Designing a minibinder for a cotton histidine-containing phosphotransfer protein

The binder covered a mostly helical face of a histidine-containing phosphotransfer protein from Gossypium. Much of this surface was hydrophobic, with a few polar side chains along it and a short loop leading into a neighbouring helix. All the structures and binding effects described here were computed, and none was measured.

Target sequence: MVGRTEHFVQLINTYCLDVESILAQLASSIDLPEVDFSKLAALAAEVTERSSRIGAEHVRLACVDLMQACEQMQKQKYETFLNALFH

Starting sequence of the 63-residue binder: NAKEEAKERIKRLKRRLKKSGNSPARELVEMAEKYLEKAEGSLSFIRLVQVDDILSIAAALIQ

This is the structural model for those sequences.
């Protein structure tokens, strides 16, 4: 029991360190003059997957929402670009 | 307010841990406290949500 639980605590510690690095990349990407929504979605997806492994459900849900928002922003931008090209 | 709410939750969990001596739960509470102190700047909301999830996991270990 104790050994398994201490291993789980270590997994959570590793998760926090990795997520801190990913969140720093997200913050930097948002501050750029032109926001790369594809990169934001990929970073959010990585946090989502790691959060589900340890049961950080509310972080997972927040990142799923961010991924969906990024997808909608990309779709908007792509449709505007295509519309300009064809007419 | 979310940061203050998390501090109060940590305080309550620390009281419960004094009674049990549950080392893994105490380690998680201390970890969450460390990250709460760093929850500033861009995306602080997600960092605060992360702290809350860790505290919920710690509370489950006390049960």
């Amino acid at each position: 029991m104790v050994g398994r639980t201490e291993h789980f605590v270590q997994l959570i510690n590793t998760y926090c360190l990795d997520v801190e690095s990913i969140l720093a990349q997200l913050a930097s990407s948002i501050d750029l003059p032109e926001v790369d929504f594809s990169k934001l979605a990929a970073l959010a997806a990585e946090v989502t997957e790691r959060s589900s492994r340890i049961g950080a459900e509310h972080v997972r849900l927040a990142c799923v929402d961010l991924m969906q928002a990024c997808e909608q922003m990309q779709k908007q931008k792509y449709e505007t670009f295509l519309n300009a090209l064809f007419h | 307010n979310a940061k203050e709410e998390a501090k109060e939750r940590i305080k309550r969990l620390k009281r419960r841990l004094k009674k049990s001596g549950n080392s893994p739960a105490r380690e998680l509470v201390e970890m969450a406290e460390k990250y709460l102190e760093k929850a500033e700047g861009s995306l602080s909301f997600i960092r605060l949500v992360q702290v809350d999830d860790i505290l919920s996991i710690a509370a489950a270990l006390i049960q």

At the start, the binder's second helix ran across target Thr5, Val9, Ile12, Asn13 and Cys16. Binder Leu43, in a loop, lay against target Leu23, Leu26 and Ala27, and the third helix reached over to target His58 and Val59. Each candidate was made from the working design, meaning the best so far, and compared with it.

Changing aspartate 53 to glutamate and isoleucine 54 to leucine, both in the third helix, weakened predicted binding. Binder Asp53 had hydrogen-bonded to target His58 and to the backbone of Glu57, His58 and Val59, where a helix begins and exposed amides suit a carboxylate. The longer glutamate lost the backbone bonds to His58 and Val59, while binder Leu54 kept the contact with target Cys16. Poorer hydrogen bonding was a plausible cause, though the substitutions were not separated.

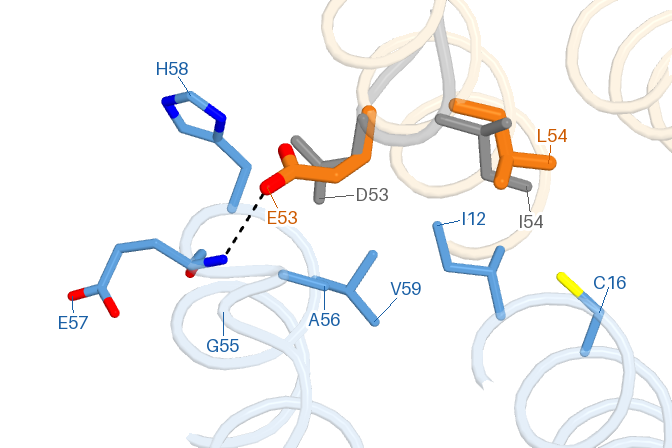
Aspartate 53 to glutamate and isoleucine 54 to leucine, with old side chains in gray, new ones in orange, and target residues including Cys16, Glu57, His58 and Val59 in blue. These views use one predicted model apiece and draw its polar contacts as dashes; the text goes by what most predictions agree on, which may be fewer bonds.

Between the working design and a candidate with proline 24 to histidine and isoleucine 57 to valine, the working design was by far the better predicted binder. Binder Pro24 had rested on target Thr5, and binder Ile57 on target Phe8 and Ile12. The candidate could not be placed reliably, so there were no new contacts to interpret.

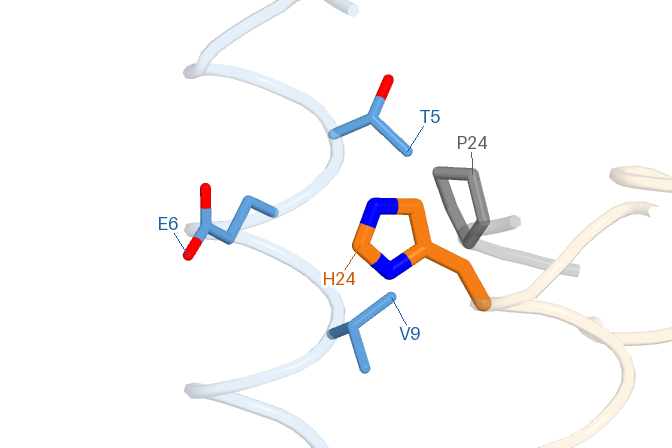
Proline 24 to histidine, with target Thr5, Glu6 and Val9.

With tyrosine 35 changed to histidine, affinity was expected to stay about the same. Either ring leaned from the second helix onto target Cys16, which suggested that the smaller one was enough. Tyrosine was kept.

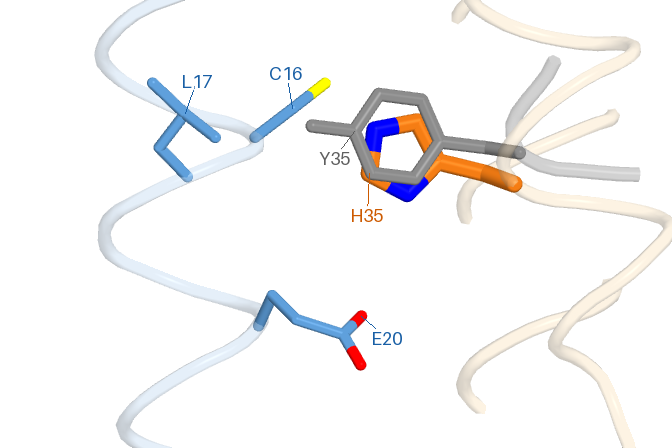
Tyrosine 35 to histidine, with target Cys16, Leu17 and Glu20.

Methionine 31 to glutamate with leucine 61 to aspartate was notable for a large fall in predicted binding. Binder Met31 had covered target Ile12 and Asn13, while binder Leu61 only grazed target Thr5. No dependable complex emerged. A charge against hydrophobic Ile12 may have been costly, but either substitution could have contributed.

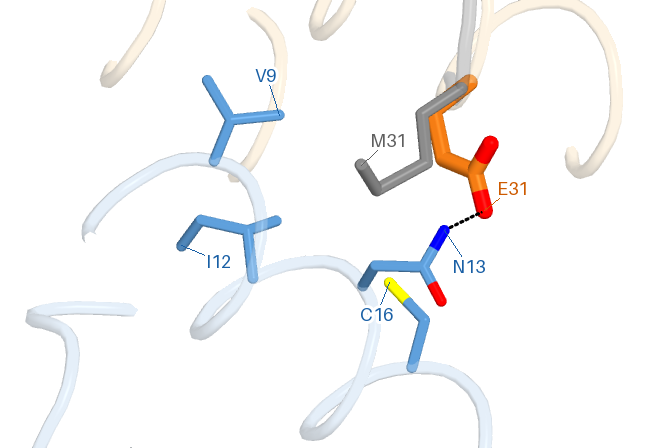
Methionine 31 to glutamate, with target Val9, Ile12, Asn13 and Cys16.

Methionine 31 to leucine with isoleucine 46 to valine came out as affinity-reducing in the predictions. Binder Leu31 still met target Ile12 and Asn13, and binder Val46 still met target Leu23, but binder Asp53 lost its backbone bond to target Glu57. The shorter side chains may have altered how the helices sat.

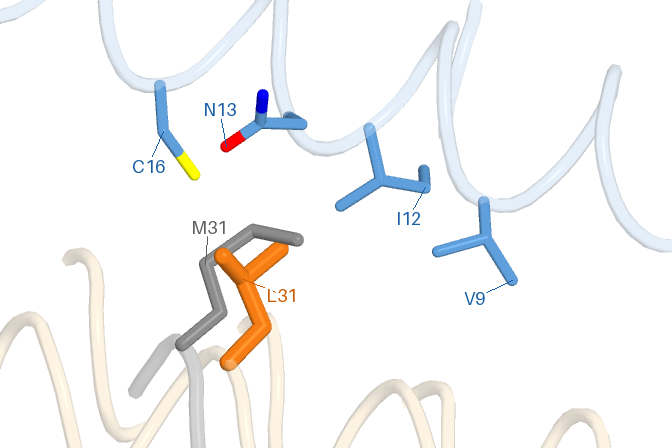
Methionine 31 to leucine, with target Ile12 and Asn13.

When serine 42 to phenylalanine and arginine 47 to serine were built in, the binder was modelled as a looser partner. In the binder's loop, Ser42 had only brushed target Ala27, whereas Phe42 reached target Ile30. Binder Ser47 gave up the arginine's glancing contacts with target Glu20 and Ala24, and losing a positive charge near that glutamate may have outweighed the new packing.

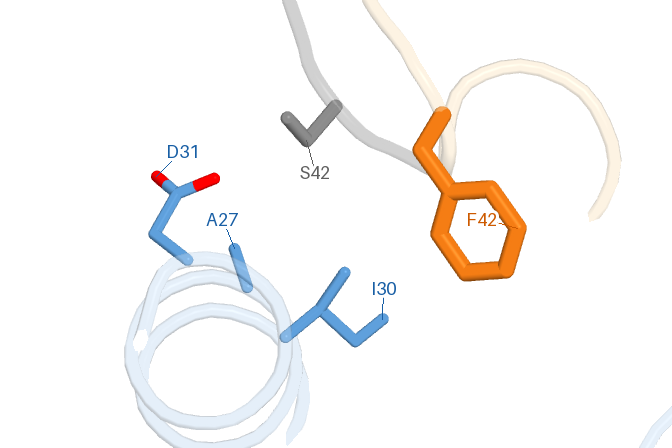
Serine 42 to phenylalanine, with target Ala27, Ile30 and Asp31.

Proline 24 to threonine left the binder less potent in the predictions. Proline had simply touched target Thr5, while threonine hydrogen-bonded to it and also reached target Phe8. However, binder Ile57 came off target Ile12, perhaps the more valuable contact in this setting.

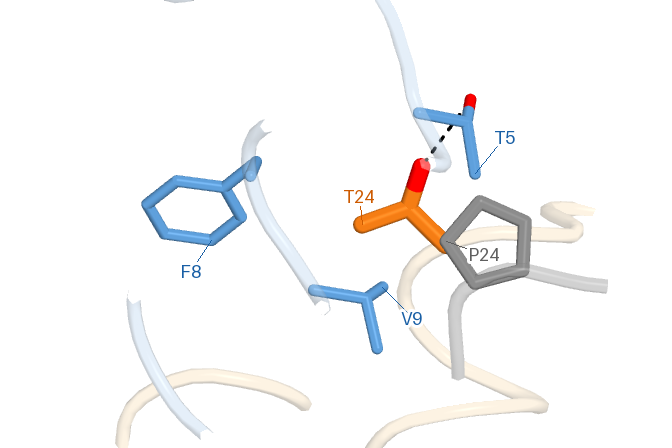
Proline 24 to threonine, with target Thr5, Phe8 and Val9.

Of the working design and a candidate with tyrosine 35 to arginine and valine 49 to alanine, the candidate was predicted to bind better, and it became the working design. Binder Arg35 stayed on target Cys16 and added a salt bridge to target Glu20. Binder Ala49 kept valine's contacts with target His58 and Val59. Elsewhere, binder Phe45 gained target Ala62 and binder Ile57 lost target Ile12. The charge pair, a closer approach allowed by alanine, or both could have helped.

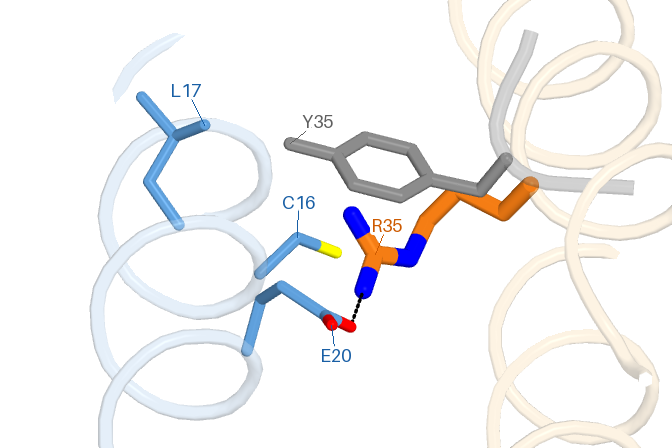
Tyrosine 35 to arginine, with target Cys16, Leu17 and Glu20.

After leucine 43 to phenylalanine and aspartate 53 to glutamine, affinity was expected to drop sharply. Binder Phe43 kept leucine's hydrophobic neighbours and added target Leu66. Of aspartate's hydrogen bonds, however, binder Gln53 retained only that to the backbone of target Glu57. This loss seemed the likelier cause, despite a new bond from binder Asp52 to target His58.

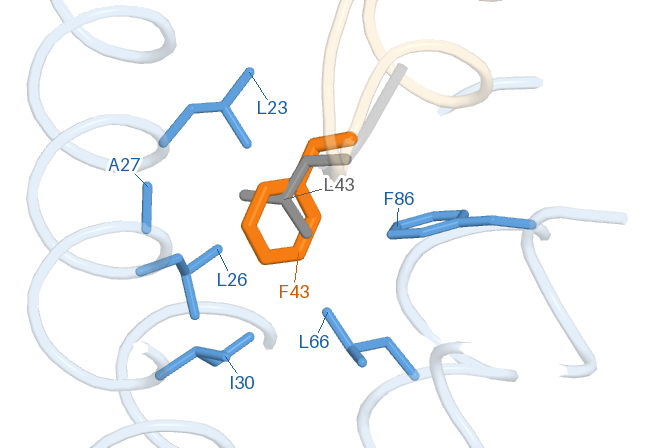
Leucine 43 to phenylalanine, with target Leu23, Leu26, Ile30 and Leu66.

Phenylalanine 45 to leucine with alanine 49 to arginine deserved a look, as it impaired predicted binding. Binder Leu45 lost the ring's contact with target Ala62. Binder Arg49 took up that contact and hydrogen-bonded to the backbone of target His58, so the contacts alone did not explain the decline.

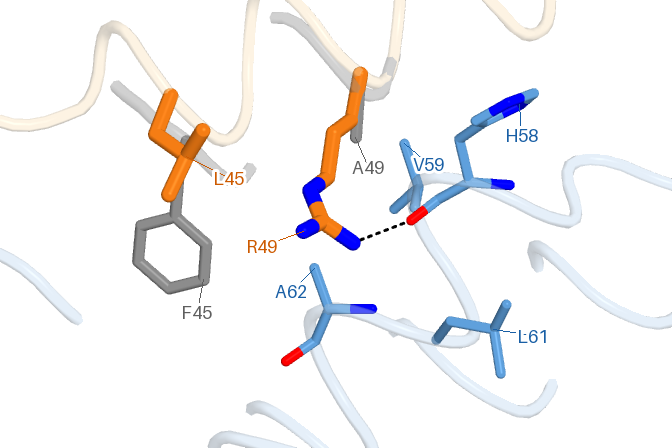
Alanine 49 to arginine and phenylalanine 45 to leucine, with target His58, Val59 and Ala62.

Phenylalanine 45 to leucine alone was computed to be roughly affinity-neutral and was not carried forward. The contact with target Ala62 again disappeared, apparently at little cost. That pointed to binder Arg49 as the liability in the previous candidate, perhaps through its bulk or charge.

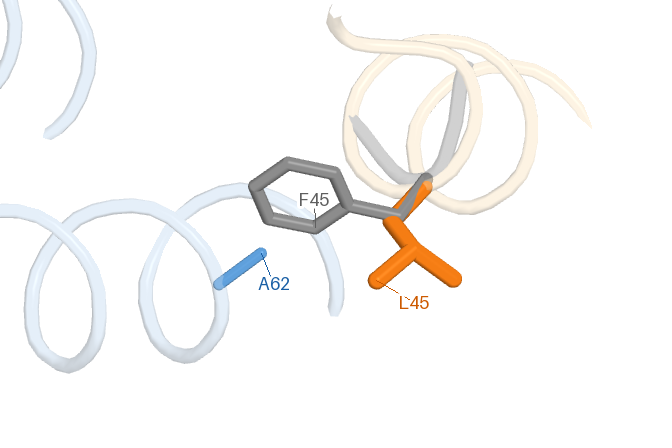
Phenylalanine 45 to leucine, with target Ala62.

Once aspartate 52 to glycine and aspartate 53 to asparagine were introduced, the binder was predicted to be a far looser partner. Binder Asp52 had only skimmed target His58, next to the hydrogen bonds made by binder Asp53. The candidate had no trustworthy placement. Glycine may have destabilized the third helix, and neutral asparagine may have suited the target's backbone amides less well.

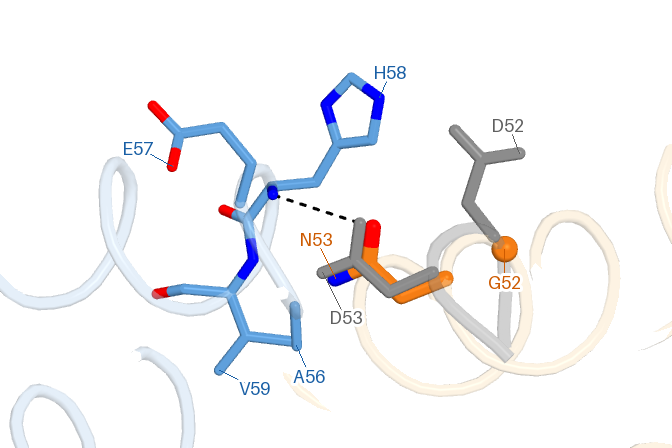
Aspartate 53 to asparagine and aspartate 52 to glycine, with target Ala56 through Val59.

Glutamine 50 to methionine strengthened predicted binding and joined the working design. Glutamine had rested on target Val59, whereas methionine also reached target Cys16 and Val19, spanning the neighbouring helices. The added hydrophobic packing probably outweighed a lost salt bridge between binder Arg47 and target Glu20.

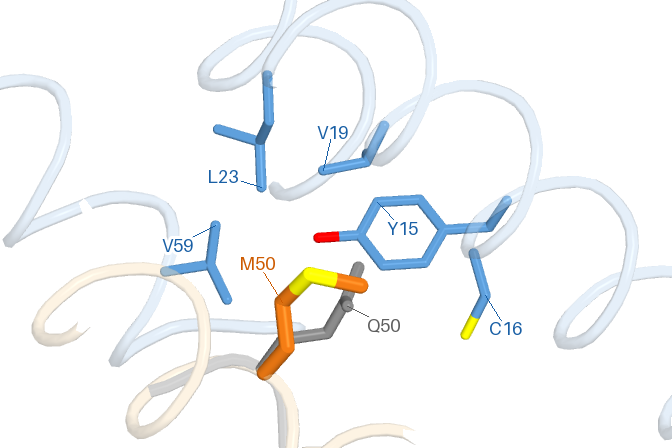
Glutamine 50 to methionine, with target Cys16, Val19 and Val59.

Set beside the working design, a candidate with isoleucine 54 to leucine and isoleucine 57 to methionine was the better predicted binder, and both substitutions were kept. Binder Leu54 remained on target Cys16. Binder Met57 held target Phe8 and recovered target Ile12, which the isoleucine no longer reached. Methionine's length offered a reasonable explanation, although neither substitution was tried alone.

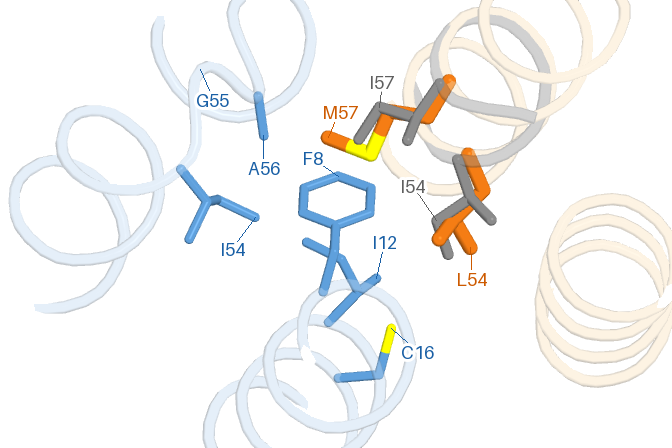
Isoleucine 57 to methionine and isoleucine 54 to leucine, with target Phe8, Ile12 and Cys16.

Following alanine 49 to leucine and leucine 54 to methionine, expected affinity fell steeply. Both positions kept their partners, and binder Met54 added target Ile12. Yet binder Leu43, Phe45 and Arg47 came away from target Ile30, Ala62 and Leu23 respectively, as though the extra bulk had levered that end of the binder outward.

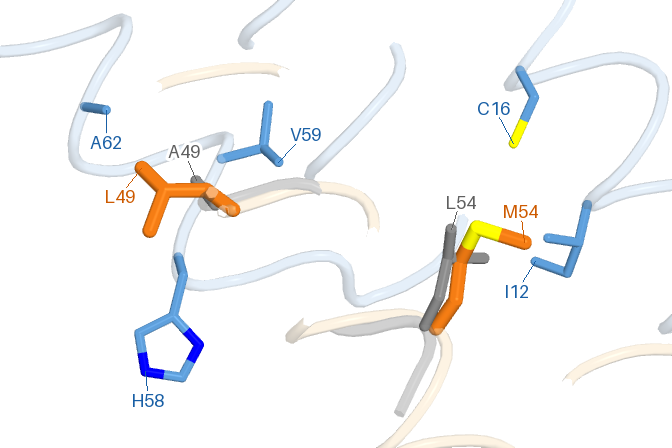
Alanine 49 to leucine and leucine 54 to methionine, with target Ile12, Cys16, His58 and Val59.

Lysine 38 to threonine with isoleucine 46 to methionine was instructive in that it reduced predicted binding. Binder Met46 extended beyond target Leu23 to Ala62 and Cys63, but binder Thr38 could not replace lysine's salt bridge to target Glu20. The missing charge pair may have mattered more than the wider packing.

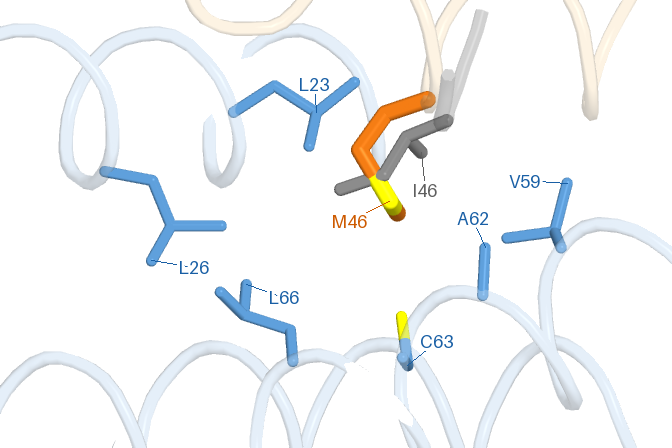
Isoleucine 46 to methionine, with target Leu23, Ala62 and Cys63.

When proline 24 to threonine was put into this later working design, the binder was modelled as an essentially unchanged partner, and proline stayed. Threonine touched target Phe8 and Val9 as well as Thr5, this time without a hydrogen bond. Binder Met57 kept its hold on target Ile12, which may be why the earlier penalty did not recur.

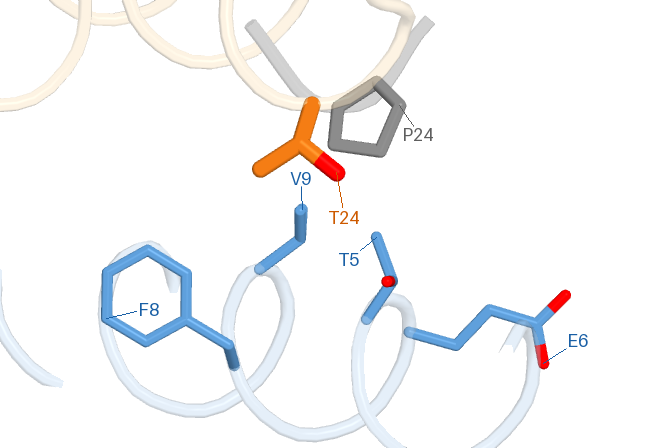
Proline 24 to threonine, with target Thr5, Glu6, Phe8 and Val9.

The best design overall carried tyrosine 35 to arginine, valine 49 to alanine, glutamine 50 to methionine, isoleucine 54 to leucine and isoleucine 57 to methionine. It was predicted to bind far better than the start, with a confidently modelled interface.

Final sequence: NAKEEAKERIKRLKRRLKKSGNSPARELVEMAEKRLEKAEGSLSFIRLAMVDDLLSMAAALIQ

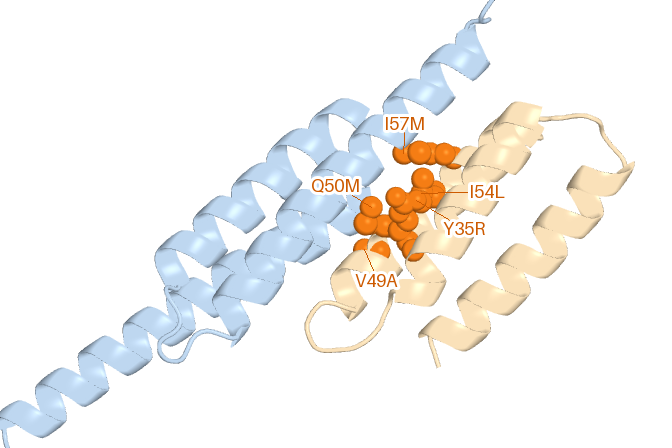
The whole final complex, with the target in pale blue, the binder in pale orange and side chains that differ from the start as orange spheres.

For this target, the predictions favored a hydrophobic interface with well-placed charges beside it. Binder Met50 and Met57 supplied long, flexible side chains, the former for target Cys16, Val19 and Val59 and the latter for target Phe8 and Ile12. Binder Met31, Leu43, Ile46 and Leu54 filled out that surface. The predictions also favored aspartate at binder position 53, against the backbone of target Glu57 through Val59, along with positive side chains at binder positions 35 and 38 facing target Glu20 and a small residue at 49.

They argued against replacing binder Asp53 even with a close relative, placing a large side chain at binder position 49 or an acid at 31, and removing positive charge near target Glu20, although most of this evidence came from paired substitutions. New contacts often failed to improve predicted binding when they came at the expense of established ones.